The binder covered a patch of short loops and neighbouring helices on a diphthamide synthase domain-containing protein from an unclassified Candidatus Bathyarchaeota. The loops there are rich in glycine, alanine and serine, with larger tyrosines and charged residues nearby. The binder itself was a helical minibinder of 63 residues.

Target sequence: MKVAALFSGGKDSTLAARLVEEEGHDLRCLVTMRSGNPDSYMFHTVNVEAAGLQAEAWGKRWVQAWTQGEKERELDDLKAALEGLPVDGVVSGAIASSYQRDRVERVCGELELTHMSPLWGRGREELLRAVLGEGMKVIFTAVAAQGLDESWLGAELDETAVKRLLQLNAEYGVDPCGEGGEYETLVLDAPWFRRKIVVSKAEKTWDGVSGRYVISEAHLHPKA

Starting binder: MSDAERAREREFIKLMRIGLKKLREVEDEFGDIDELDLSDPYPRGFLREVIYLFQEAAKAKNA

Here is the predicted structure of the unmutated complex.
Amino acid sequence: MKVAALFSGGKDSTLAARLVEEEGHDLRCLVTMRSGNPDSYMFHTVNVEAAGLQAEAWGKRWVQAWTQGEKERELDDLKAALEGLPVDGVVSGAIASSYQRDRVERVCGELELTHMSPLWGRGREELLRAVLGEGMKVIFTAVAAQGLDESWLGAELDETAVKRLLQLNAEYGVDPCGEGGEYETLVLDAPWFRRKIVVSKAEKTWDGVSGRYVISEAHLHPKA
Amino acid sequence: MSDAERAREREFIKLMRIGLKKLREVEDEFGDIDELDLSDPYPRGFLREVIYLFQEAAKAKNA
Repeated sequence: MKVAALFSGGKDSTLAARLVEEEGHDLRCLVTMRSGNPDSYMFHTVNVEAAGLQAEAWGKRWVQAWTQGEKERELDDLKAALEGLPVDGVVSGAIASSYQRDRVERVCGELELTHMSPLWGRGREELLRAVLGEGMKVIFTAVAAQGLDESWLGAELDETAVKRLLQLNAEYGVDPCGEGGEYETLVLDAPWFRRKIVVSKAEKTWDGVSGRYVISEAHLHPKA
Repeated sequence: MSDAERAREREFIKLMRIGLKKLREVEDEFGDIDELDLSDPYPRGFLREVIYLFQEAAKAKNA
């Protein structure tokens, strides 16, 4: 099946897109929704321009679409972005949020596209272990939950981070995969990337309880 | 009022404003608080952030 992937550039959307590609589907493009509203709940905006570098690193067509970030219009804008693409299906990284999955499912139903959710219903630790096991290099680019302090910004998602996220889930109810907005990630490299992303300039912001790792310079580099 | 006391007041007001704005956004996106599906990690995570913001505001005022 020819598929487009809804692509934020985080670990979940990247893993979901790769899993359907590994199953033999033709991953035609990565679709990134960009919002003029930094508080958009359906589409996150931190480092969204890095998705273009990721698409290039992966060797995939990058499709951008803009939205104002208003709830009612976000789905219409998503529908417009998907309409006319040369695909039969759409991949999303939804894990457990029916709110998120059902909104994509509605748009796909209206466009007669198959919606694929390869991560749906899988265990949180299982998914974090899959990210590490696939050899993905992932950094934290936003945090907004108790127990996730400024030191997480720019840090790698490694075994130590996985163990700490599981502990924070037990202590504070933090979703270990961040599906509730507890954190955001960016994939810098994976075995299926032809090149890797190197961040050369970034700044942290912090408002007392949440923060962002804002990348201002990043480049594609050869890899072995 | 000392400069330290003014700084604590500004931090309290800042965190309260962020928390109130975030709470309104949660309700606008997901509906009234008594209608939220708290088994869904998405609305639950953003509401938990709001609760954390108010807790930190209270700490800032009392520091």

All structures and binding outcomes here came from a prediction model, and none was measured at the bench.

## Phe46 to Gln

Swapping Phe46 to Gln, in the binder's second helix, greatly increased predicted affinity over the starting design. The phenylalanine had rested against target Gly180 and Gly181, with a hydrogen bond between its backbone and that of Gly180. Glutamine instead bonded to the Gly180 backbone through its side chain. Glycines leave their main chain accessible, so this loop may suit an amide better than an aromatic ring. Binder Tyr42 also gained contact with target Gly180, while binder Glu49 lost touch with target Ala144. This mutant became the current lead.

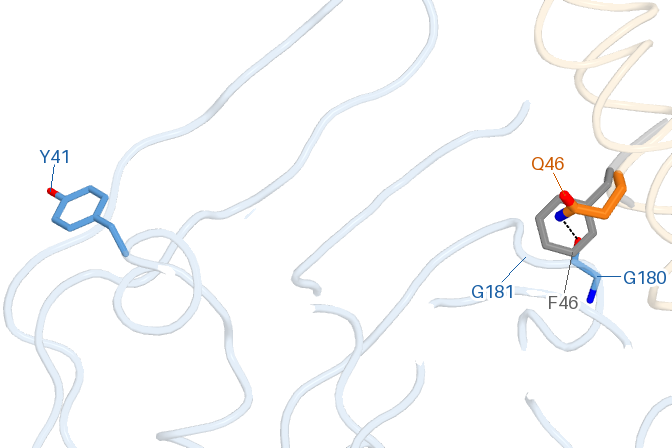
Phe46 to Gln near target Tyr41, Gly180 and Gly181, with the old side chain in gray, the new one in orange and target residues in blue. Throughout, dashed lines are the polar contacts of just the one model drawn; a bond that most other predictions lack is treated as absent in the text.

## Leu53 to Thr

Changing Leu53 to Thr, further along the same helix, increased predicted affinity. Both side chains sat against target Val209, and binder Glu49 regained its contact with target Ala144. The smaller threonine may have let the helix settle more comfortably. The current lead now carried both Gln46 and Thr53.

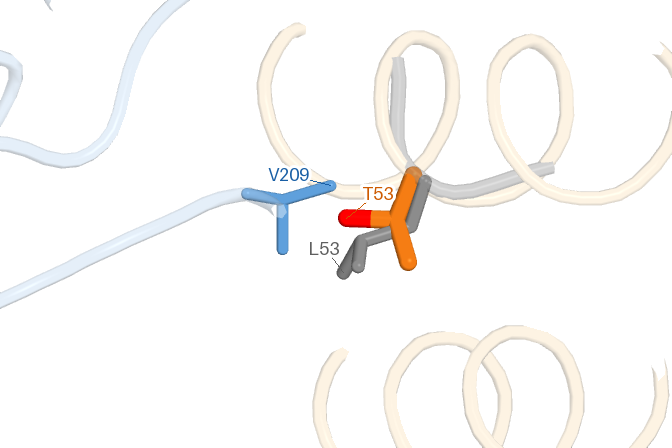
Leu53 to Thr beside target Val209.

## Phe30 to Tyr

With Phe30 to Tyr, in the binder's first helix, predicted affinity decreased. Either ring leaned on target Tyr99, but binder Tyr42 lost its own contact with that residue, even as binder Glu49 gained a hydrogen bond to the backbone of target Ala145. The added hydroxyl perhaps disturbed the aromatic cluster. Phe30 stayed.

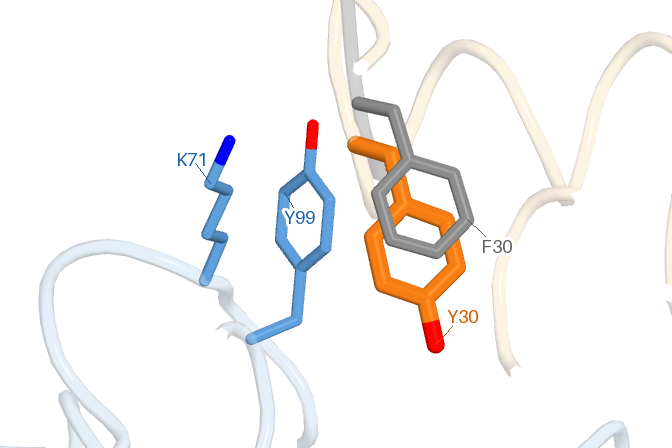
Phe30 to Tyr with target Lys71 and Tyr99.

## Lys21 to Leu

The swap of Lys21 to Leu left predicted affinity about the same. Neither residue at this first-helix position made lasting contact with the target, which probably explains why losing the charge mattered so little. The swap was not kept.

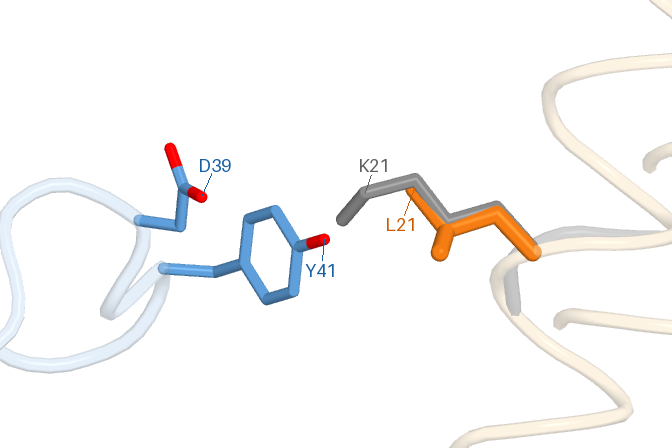
Lys21 to Leu, shown with target Asp39 and Tyr41.

## Asp40 to Gln

In the loop between the binder's helices, Asp40 to Gln decreased predicted affinity. Aspartate had nestled against target Ser97, hydrogen bonding to it and to the backbones of Ser98 and Tyr99. Glutamine engaged only Ser98, and binder Tyr42 lost its packing against target Tyr99 and Gln100. A short, negatively charged side chain is well suited to the exposed backbone NH groups at the start of a helix, and that was probably what this target site offered. The current lead kept Asp40.

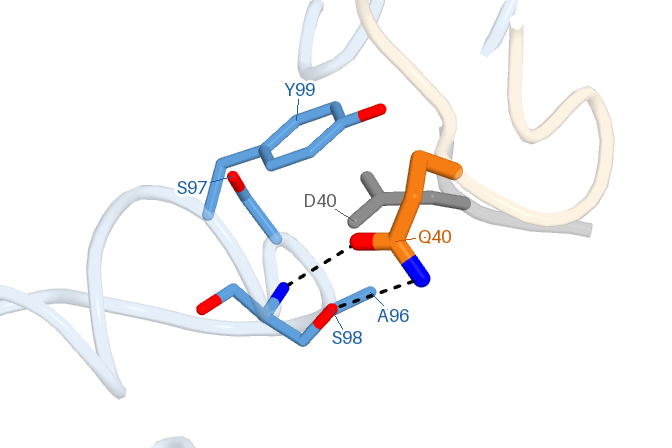
Asp40 to Gln alongside target Ala96, Ser97, Ser98 and Tyr99.

## Tyr42 to Trp

Enlarging Tyr42 to Trp, early in the binder's second helix, brought a decrease in predicted affinity. Tryptophan preserved the contacts with target Tyr99, Gln100 and Gly180 and added Gly181, but binder Glu29 lost its hydrogen bond to Tyr99. The bulkier ring may have gained surface at its neighbour's expense, and the mutant was set aside.

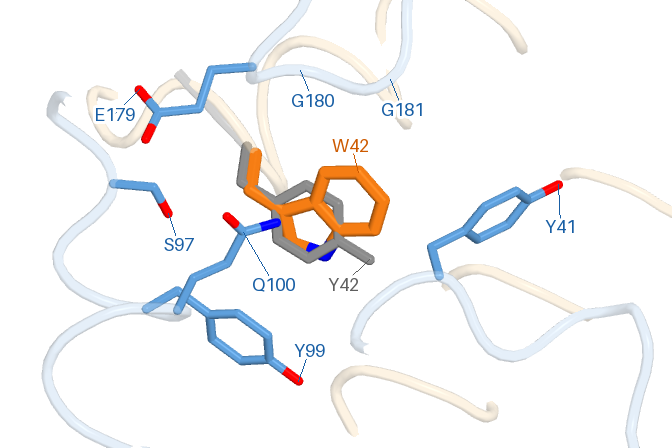
Tyr42 to Trp among target residues including Tyr99, Gln100, Gly180 and Gly181.

## Glu29 to Trp

The first-helix swap Glu29 to Trp decreased predicted affinity sharply. Glutamate had lain against target Tyr99 and hydrogen bonded to it, while its backbone bonded to target Lys71. The mutant could not be placed reliably on the target, so its contacts were unknown. Trading a polar partner of Tyr99 for a large ring was a plausible cause. Glu29 remained.

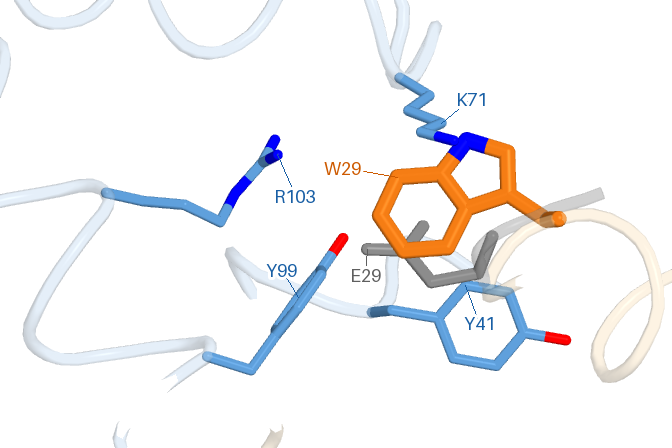
Glu29 to Trp, overlaid on the current lead's pose, with target Tyr41, Lys71, Tyr99 and Arg103.

## Asp40 to Met

Back in the binder's loop, Asp40 to Met caused a large decrease in predicted affinity. Methionine touched target Tyr99 but made none of aspartate's hydrogen bonds to Ser97, Ser98 and Tyr99. Binder Glu29 also lost its hold on Tyr99, and binder Pro41 parted from target Ala96. A greasy side chain probably left the target's polar groups unsatisfied. The swap was dropped.

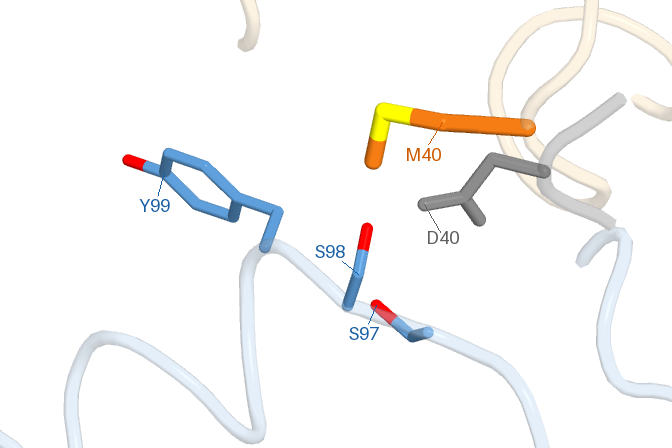
Asp40 to Met next to target Ser97, Ser98 and Tyr99.

## Gln55 to Asn

Shortening Gln55 to Asn in the binder's second helix made no appreciable difference to predicted affinity. Glutamine had only grazed target Gln146, and asparagine found no consistent partner, so there was apparently little to lose. The current lead stood.

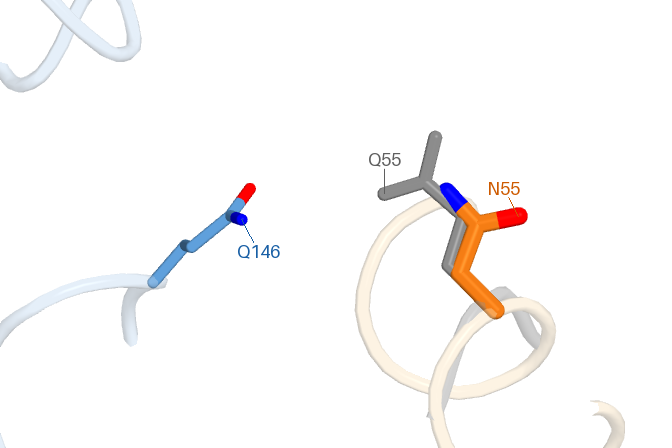
Gln55 to Asn with target Gln146.

## Tyr52 to Thr

After the swap of Tyr52 to Thr, also in the second helix, predicted affinity decreased. The tyrosine had stretched across target Ala145, Gln146 and Val209, whereas threonine reached only Gln146. Bridging these two target loops seemed to take a large side chain, and Tyr52 was retained.

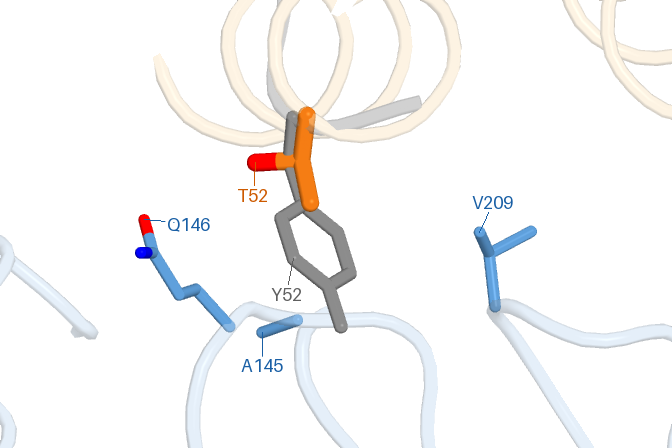
Tyr52 to Thr with target Ala145, Gln146 and Val209.

## Asp28 to Thr

For the first-helix mutant Asp28 to Thr, predicted affinity held roughly level. Aspartate had merely brushed target Lys71, and threonine made no persistent contact. Despite their opposite charges, the aspartate and lysine had probably contributed little as a pair. The swap was not carried forward.

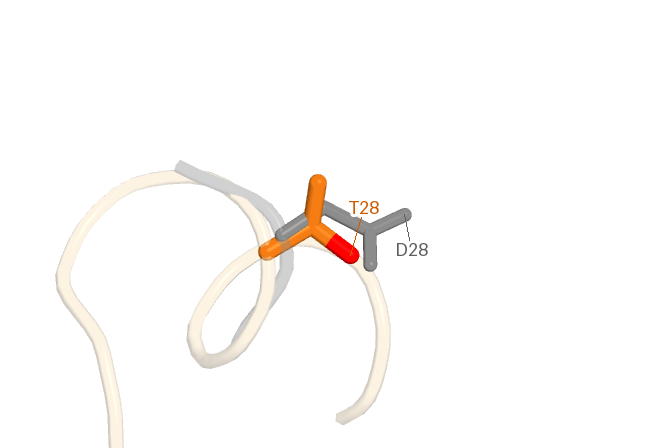
Asp28 to Thr, with no target residue near enough to draw.

## Lys14 to Arg

Switching Lys14 to Arg in the binder's first helix left predicted affinity essentially unchanged. Both long, positive side chains donated a hydrogen bond to the backbone of target Asp207, and they appeared interchangeable in that job. The current lead kept its lysine.

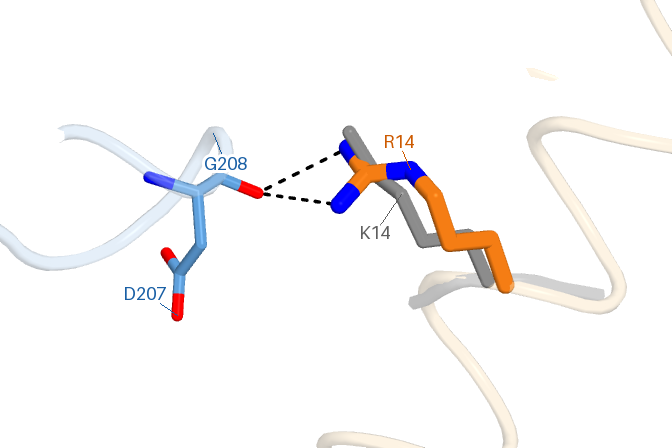
Lys14 to Arg near target Asp207 and Gly208.

## Leu15 to Asp

One position along, Leu15 to Asp decreased predicted affinity. Leucine had made only glancing contact with target Asp207 and Val209, and aspartate held on to neither. The clearer losses lay elsewhere: binder Lys14 and Ile18 both let go of target Asp207, and binder Arg48 came away from target Gly173. The new negative charge may have repelled Asp207 and loosened this edge of the interface. Leu15 stayed in place.

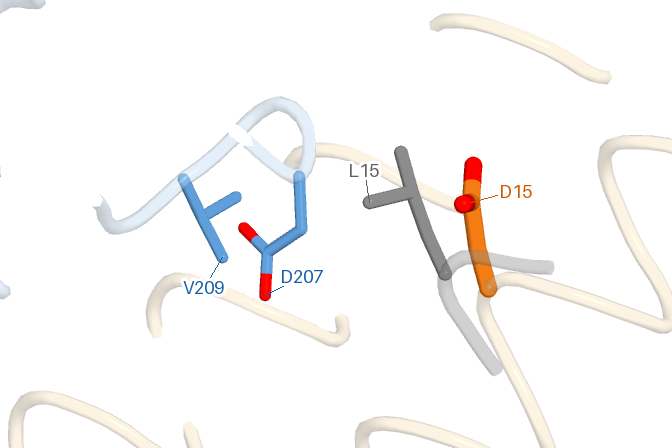
Leu15 to Asp with target Asp207 and Val209.

## Asp40 to Ile

The loop swap Asp40 to Ile produced a steep decrease in predicted affinity. Isoleucine pressed against target Ser97 and Tyr99, but its side chain could form no hydrogen bonds. Binder Glu29 lost contact with Tyr99, as did binder Pro41 with Ser97. New bonds from binder Lys22 to target Ser210 and from binder Glu49 to the target Ala145 backbone evidently did not compensate. Like methionine, isoleucine suggested that packing was a poor substitute for polar bonding here, and it was discarded.

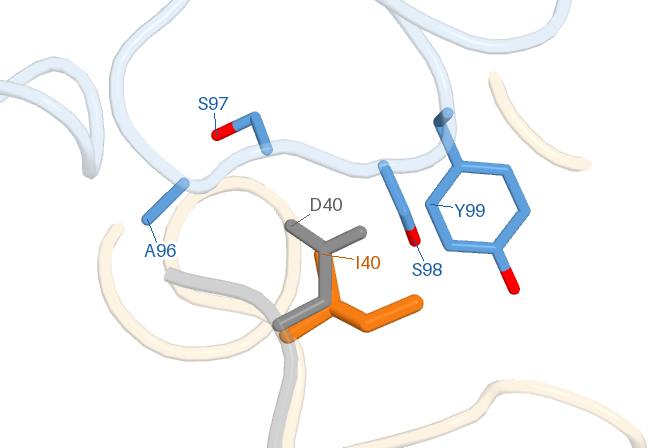
Asp40 to Ile beside target Ala96, Ser97, Ser98 and Tyr99.

## Phe30 to Gln

Changing Phe30 to Gln in the first helix led to a decrease in predicted affinity. Glutamine still lay against target Tyr99, so the contacts alone did not explain the result. Taken with the tyrosine mutant, it hinted that this position preferred a wholly nonpolar ring. The current lead was unaltered.

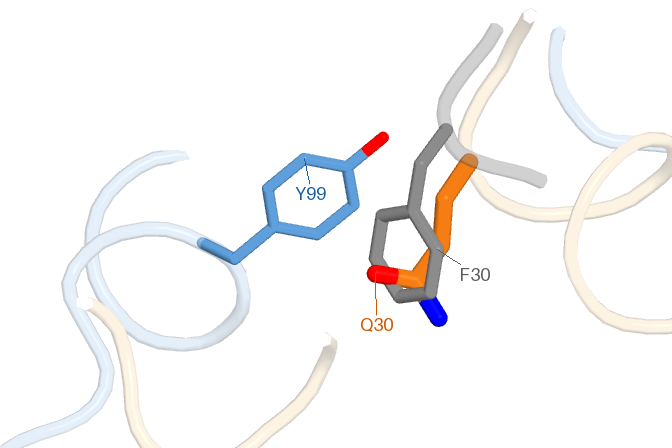
Phe30 to Gln next to target Tyr99.

## Gln46 to Asn

Trimming Gln46 to Asn in the binder's second helix decreased predicted affinity. Asparagine kept a side-chain hydrogen bond to the backbone of target Gly180 and restored the backbone-to-backbone bond seen with phenylalanine, while binder Lys22 gained a bond to target Ser210. These gains did not account for the decrease, though glutamine's extra reach may have allowed better spacing. Gln46 was kept.

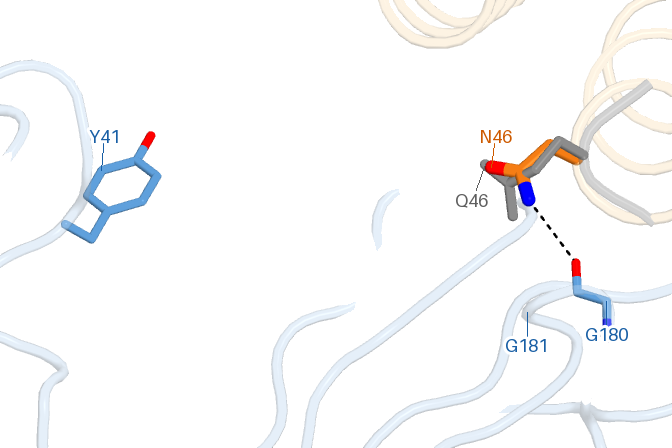
Gln46 to Asn with target Tyr41, Gly180 and Gly181.

## The final design

The best design overall combined Phe46 to Gln with Leu53 to Thr. Its predicted affinity was far higher than that of the starting binder, and its interface was modelled with confidence.

Final binder: MSDAERAREREFIKLMRIGLKKLREVEDEFGDIDELDLSDPYPRGQLREVIYTFQEAAKAKNA

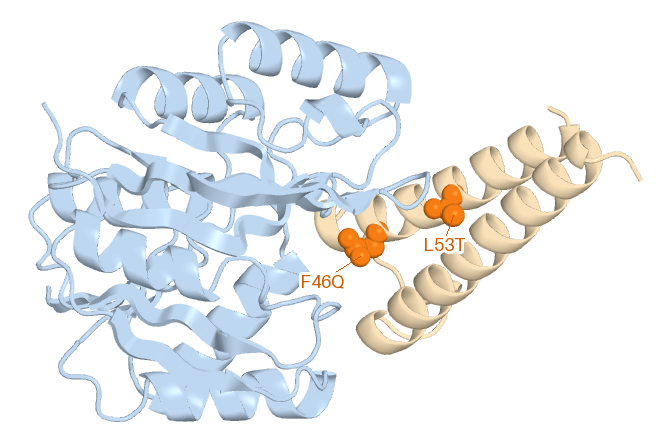
The whole final complex, with the target in pale blue, the binder in pale orange and the side chains that differ from the start as orange spheres.

## What this target wanted

The predictions favored polar side chains of the right length facing the target's backbone: binder Asp40 at target Ser97 to Tyr99, and binder Gln46 at target Gly180. Around target Tyr99, they preferred the binder's hydrogen-bonding Glu29 and the rings of Phe30 and Tyr42. Near target Val209, they favored a broad ring at binder position 52 and a compact threonine at 53.

Binder positions 14, 21, 28 and 55 tolerated the swaps tried. The changes to avoid, by these predictions, were above all hydrophobic residues at 40, tryptophan at 29 and phenylalanine at 46, followed by glutamine at 40, a shorter amide at 46, added polarity at 30, extra bulk at 42, a small residue at 52 and a negative charge at 15.